User: The target is an Activator of Hsp90 ATPase 1 family protein from Actinomycetes.

Target sequence: MTTVRHRLTGSIEVALPPAQAFRLFTPRGEQDWVDGWVPHFPDNPDDDTQPGTVFETNAHGEHTVWVVLDREPGRAISYARTTVGNRAGTVAVLLREAPGGSTVTVSYDLTALSESGRAELDAFAAGYPAFLKSWHDTIRAKITGPQPDNPNIAA

Starting minibinder: DVDFEDMSEDELFDFFLRMFMRLLRERGFDDDDDEYLASFRDIFNVFRRAIRRADDDDDDDDDDDDRRLRKEFIDGLASALHSLLNGSML

The predicted pose of the binder on its target:
Amino acid sequence: MTTVRHRLTGSIEVALPPAQAFRLFTPRGEQDWVDGWVPHFPDNPDDDTQPGTVFETNAHGEHTVWVVLDREPGRAISYARTTVGNRAGTVAVLLREAPGGSTVTVSYDLTALSESGRAELDAFAAGYPAFLKSWHDTIRAKITGPQPDNPNIAA
Amino acid sequence: DVDFEDMSEDELFDFFLRMFMRLLRERGFDDDDDEYLASFRDIFNVFRRAIRRADDDDDDDDDDDDRRLRKEFIDGLASALHSLLNGSML
């Protein structure tokens, strides 16, 4: 039995209120915590979250085109994306207030466009819990990381 | 440097588990975290099933094709583990 489409949803807790946490999931804001994420905007917009905004990434040997579909500042942002010949679909991020910060729900709806894309997508689906945990742990490390002013004094 | 062609499934599991634990440590994460390790096993099982289908082909065809498919699955496993920890799938 071979599945070419995966719909994946899960949540993480982020220790920032939604208005502050929202930036982490914007195209430019992901640069704060995602290694190798460098969005290129052909139109170089001031507002990188306006619906219809297009950007490109070239991470980990993959060229991906993104389009911002929808945004509600502090609450939600969604994207269409395609890695040509490999996979395409949508990514949605929803934030709600929670004790200690935000609950951030992340949903992927991706369809494989090739056999290699299917294999990669199957692995992504199998590892989705760890993928989200990696987001959580990376973001937490960034929020609570060493004080850059006086790291040696704390020791 | 590592020759995967002659490794058993158990040897592949041990090798990639050690690699995954090293990647976790490099990120400052707990390399014995139950959720990370459970997902590693699930990911490995995706590739284990693919390797077994390639090995179960009844055709006594060219062994070079089977080795190439096995290498491609092994390379895909390495890539999947790296990508999981780099957050590259926004």

All structures and outcomes discussed here are computed predictions, unverified by measurement.

For the first round, evaluate the binder replacements D33Q, Y36D and I43M: better, worse, or equivalent?

Expert: Far worse, by prediction. Originally, binder D33 forms a salt bridge with target K133, Y36 lies against target A130, K133 and S134, and I43 meets target A126 and G127. The variant cannot be placed reliably, so its contacts are unknown.

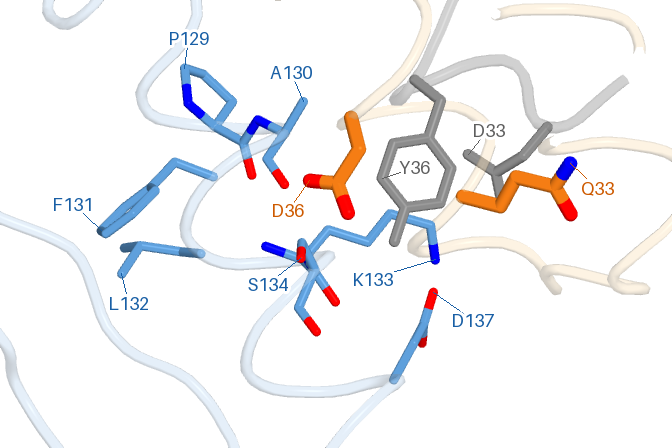
Y36D and D33Q overlaid on the earlier pose near target K133 and D137, with old side chains gray, new ones orange and target residues blue. Each close-up shows one of several predicted models, with close polar atoms joined by dashes; the text counts only contacts that most of the models share.

User: True or false: Y36W, I43V and L85V would outperform the parent sequence, our best so far.

Expert: False, they are predicted to underperform badly. Binder W36 still touches target A130 and S134 but lacks tyrosine's hydrogen bonds to S134 and D137. Binder V43 loses target A126 and G127, while V85 keeps its backbone bond. An aromatic ring alone may be insufficient at 36.

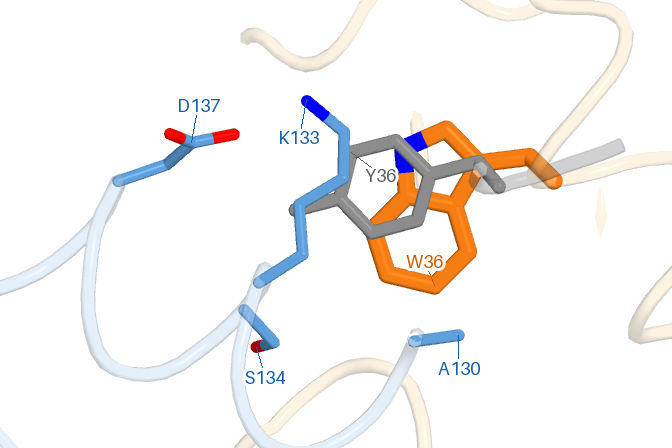
Y36W beside target A130, K133, S134 and D137.

User: Quick sanity check on F29K, M89R and L90Y: gain, loss, or wash?

Expert: A large predicted loss. Binder R89 enters the pocket of target W37, W66, Y79 and W135, pairing with E30, while Y90 moves to target F124 and F131. Binder K29 only grazes target D137, where phenylalanine rested. Burying a charge may cost more than the salt bridge repays.

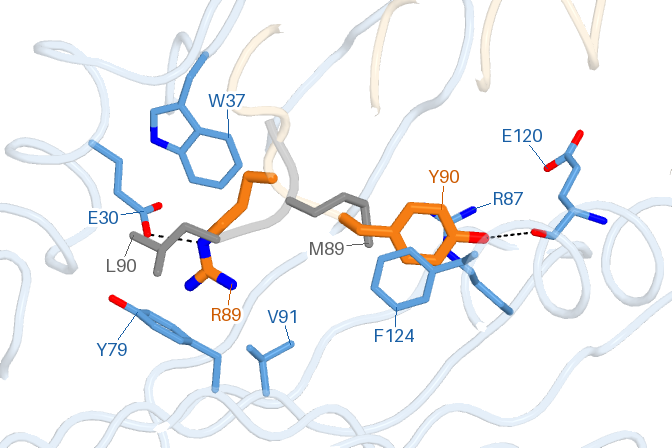
L90Y and M89R near target E30, W37 and F124, with the old binder overlaid on the new pose.

User: How do E35D, Y36S and L90I look for binding?

Expert: Poor; predicted binding deteriorates sharply, and no dependable pose emerges. In the parent sequence, E35 touches target P129 and K133, and L90 touches target E30, W37 and W66. Serine is probably too small to replace binder Y36, though its effect is not isolated.

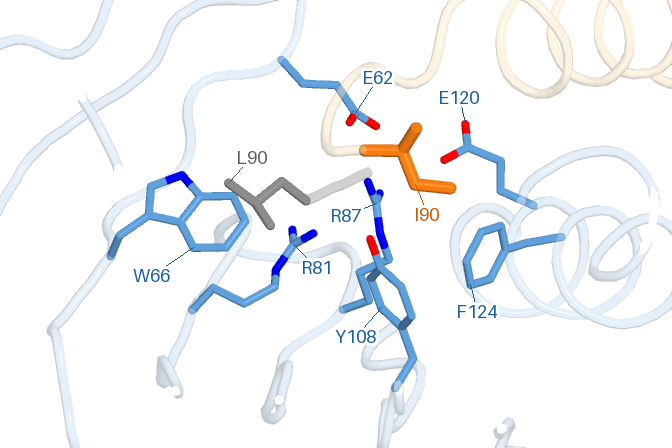
L90I overlaid on the earlier pose near target W66, R87 and Y108.

User: Is the D33E, L84M, L90I variant a weaker or stronger partner?

Expert: Apparently neither, as modelled, so the parent sequence stays. Binder E33 loses the salt bridge to target K133, but binder D32 takes it over, perhaps compensating. Binder M84 still meets target A130 and F131, and I90 shifts to target Y108 and F124.

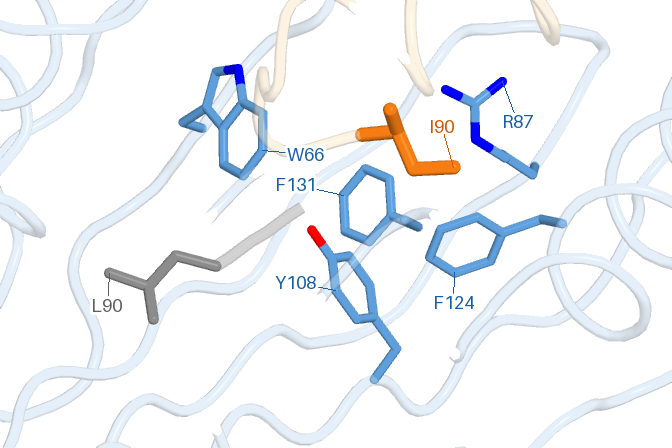
L90I near target Y108 and F124, with the old binder overlaid on the new pose.

User: In which direction do G76I, L84V and S88G push binding?

Expert: Upward, in the prediction, and all three carry forward. Binder I76 reaches target S116, A119 and E120, where glycine made no lasting contact. Binder V84 touches less of the target but gains a backbone hydrogen bond to S134, and G88 gains one to target W135. Added helix packing and a more flexible tail may both help.

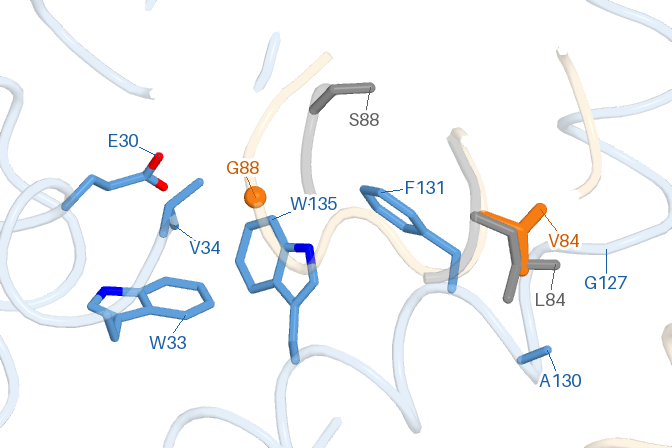
L84V and S88G near target A130, F131 and W135.

User: Evaluate A50D, S83N and L90Q: better, worse, or equivalent?

Expert: A better predicted binder, which becomes the parent sequence. Binder D50 forms a salt bridge with target R118 that alanine could not, despite nearby target D122. Binder N83, formerly a serine grazing target F131, meets target H60. So does binder Q90, which keeps its backbone bonds to target R81 and Y108. Polar side chains seem to suit these spots.

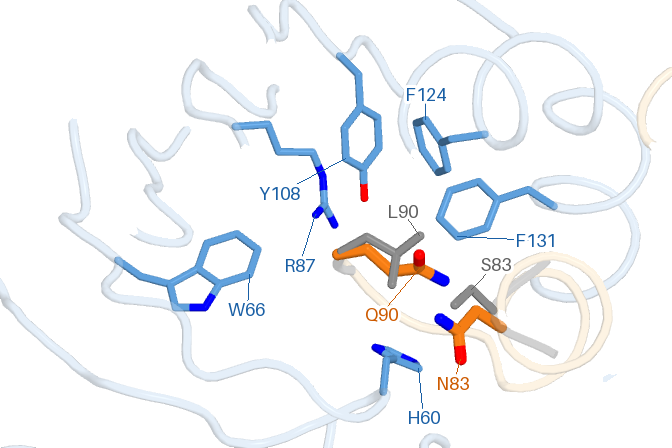
L90Q and S83N near target H60, Y108 and F131.

User: True or false: D1S, E72D and A80S would outperform the parent sequence.

Expert: False, a tie is predicted, and they are not kept. Binder positions 1 and 72 have no stable target contact either way, and S80 merely brushes target A123, as alanine does.

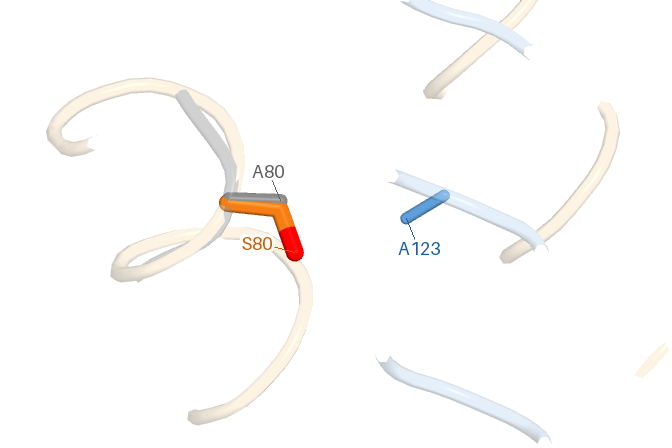
A80S beside target A123.

User: Quick check on R18A, M21R and D61I: gain, loss, or wash?

Expert: A predicted wash, so the parent sequence stands. None of these binder positions engages the target before or after, which probably explains why such different chemistry is tolerated.

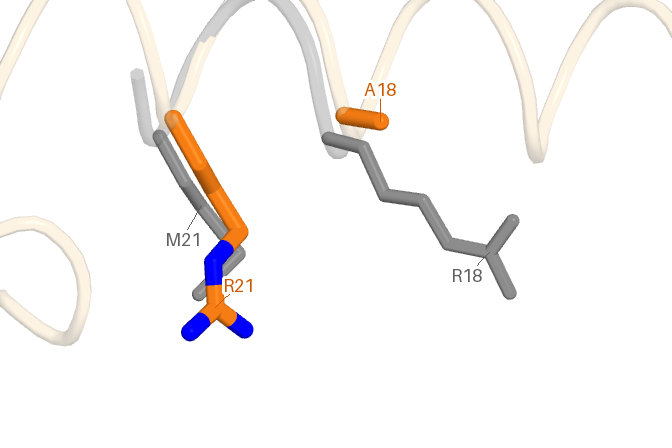
R18A and M21R, with no target residue close enough to draw.

User: How do Y36D, D42M and M89R look?

Expert: Poor; computed binding falls steeply, with no reliable placement. In the parent sequence, D42 touches target A126, and M89 now fills the target's aromatic pocket around W37 and W66. Arginine may suit that pocket badly, and binder D36 could repel target D137, tyrosine's hydrogen-bond partner.

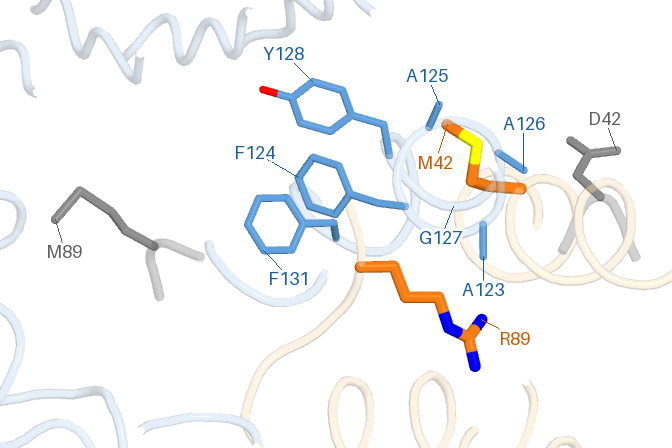
M89R and D42M overlaid on the earlier pose near target F124, A126 and F131.

User: Is the Y36T, D50W, R53Q variant weaker or stronger?

Expert: Much weaker, the prediction suggests. Binder T36 only skims target A130 and K133, without tyrosine's hydrogen bonds. Binder W50 trades the salt bridge for contact with target A119 and A123. Binder Q53 removes a positive charge near target R118, but any relief appears outweighed.

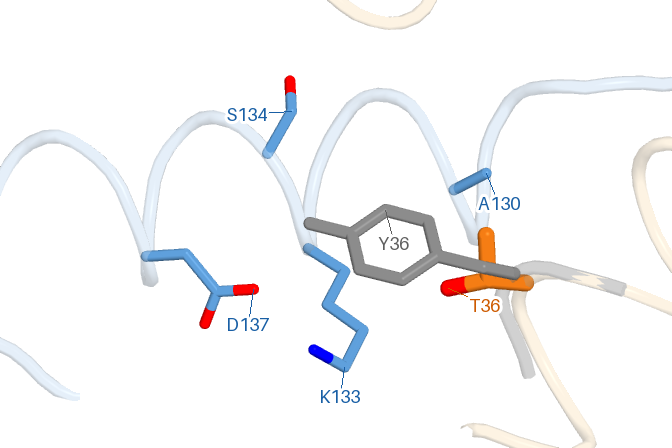
Y36T beside target A130, K133, S134 and D137.

User: In which direction do F29H, D33E and I43S push binding?

Expert: Far downward, as modelled, leaving no trustworthy pose. In the parent sequence, F29 rests on target S134 and D137, D33 pairs with target K133, and I43 covers target A126 and G127. D33E appeared in an earlier tie, so lost hydrophobic packing at 29 or 43 is the likelier cause.

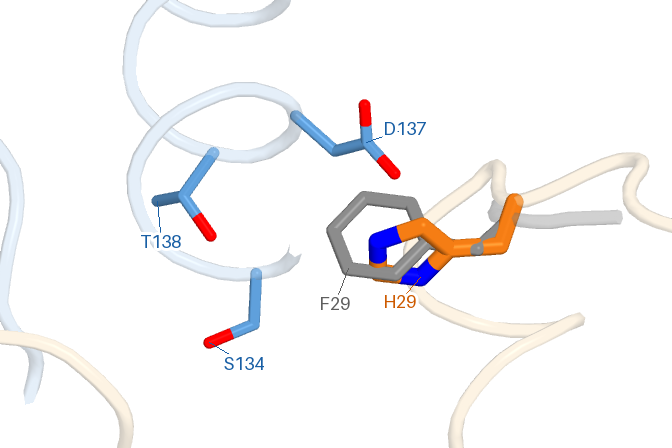
F29H overlaid on the earlier pose near target S134, D137 and T138.

User: Evaluate R27F, D50G and A80E: better, worse, or equivalent?

Expert: Worse, by prediction. Binder F27 loses the hydrogen bond to target T138, and G50 loses the salt bridge to target R118. Binder E80 makes more contact than alanine but brings negative charge beside target E120. Any of these could contribute.

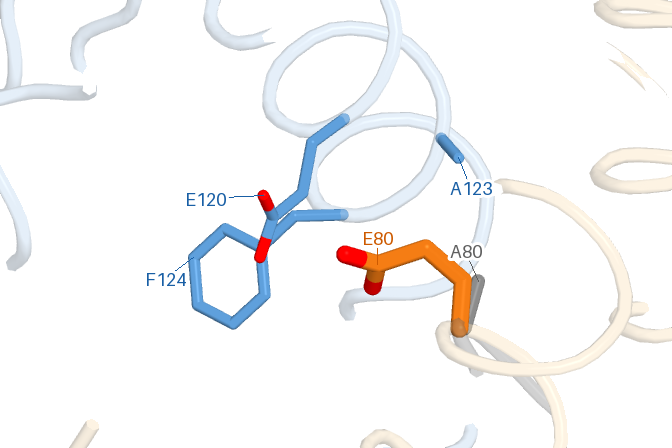
A80E near target E120, A123 and F124.

User: True or false: Y36L, V46M and N86R would outperform the parent sequence.

Expert: False, they are expected to fall far short. Binder L36 still touches target A130 and K133 but loses tyrosine's hydrogen bonds. Binder M46 adds contact with target A126, and R86 hydrogen-bonds to target H60, although binder N83 and Q90 lose that histidine. Hydrophobic bulk alone seems inadequate at 36.

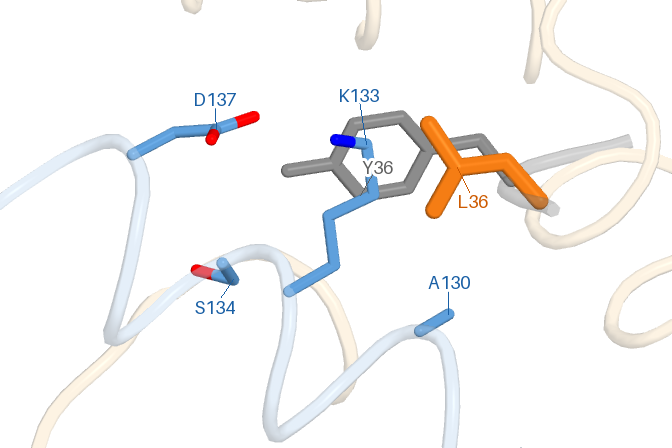
Y36L beside target A130, K133, S134 and D137.

User: Quick check on R53E, I76M and V84N: gain, loss, or wash?

Expert: A predicted loss. Binder E53 removes the like charge near target R118 without forming a salt bridge. Binder M76 keeps only target A119, and N84 leaves target A130, F131 and S134 for G127. Branched hydrophobic residues may fit 76 and 84 better.

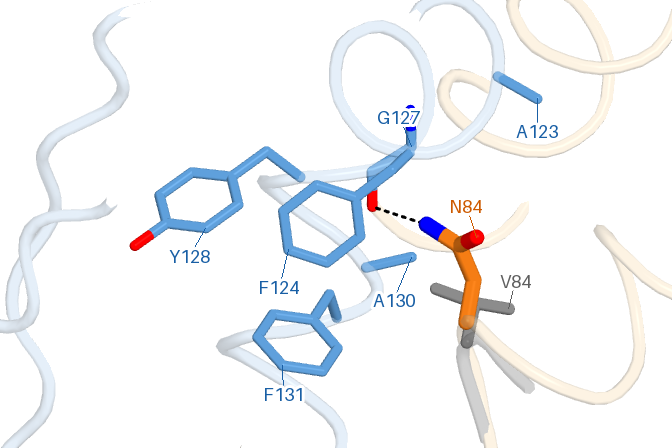
V84N near target G127, A130 and F131.

User: How do R49Q, A80G and L85Q look?

Expert: Poor; predicted binding drops greatly, and no clear pose forms. In the parent sequence, R49 makes a salt bridge with target D122, which glutamine cannot. Binder A80 and L85 hardly touch the target, so contacts say little there; their replacements might destabilize the binder's own fold.

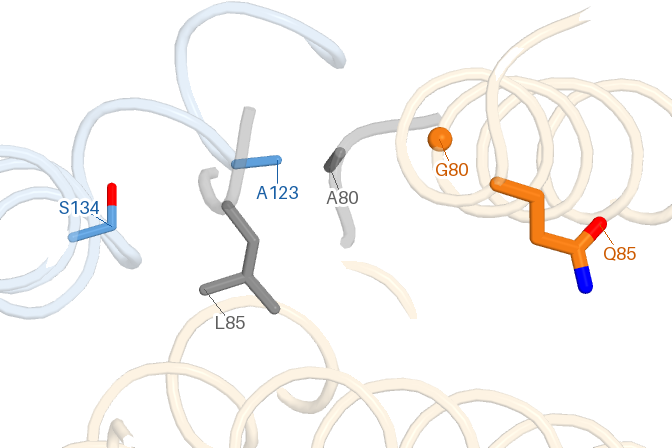
L85Q and A80G overlaid on the earlier pose near target A123 and S134.

User: Which design is best overall, and what does this target want?

Expert: The design from round seven, carrying A50D, G76I, S83N, L84V, S88G and L90Q, is predicted to bind far better than the start, with a confidently modelled interface.

Its sequence: DVDFEDMSEDELFDFFLRMFMRLLRERGFDDDDDEYLASFRDIFNVFRRDIRRADDDDDDDDDDDDRRLRKEFIDILASALHNVLNGGMQ

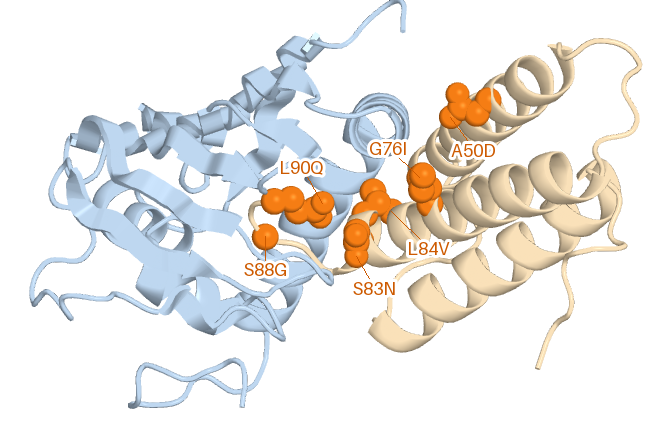
The final complex, with the target pale blue, the binder pale orange and side chains changed from the start as orange spheres.

Replacements came in groups, so individual roles are inferred. The predictions favor tyrosine at binder 36, packing along target A130, K133 and S134 while hydrogen-bonding to D137; every variant replacing it fares far worse. They favor hydrophobic binder residues at F29, I43, I76 and V84 against the target's helices, and M89 in its aromatic pocket, preceded by flexible G88.

Around these, they favor polar partners: binder R27 for target T138, R49 for target D122, D50 for target R118, and N83 and Q90 for target H60. They argue against arginine at binder 89, an acid at 80, and polar replacements at 29, 43, 84 or 85.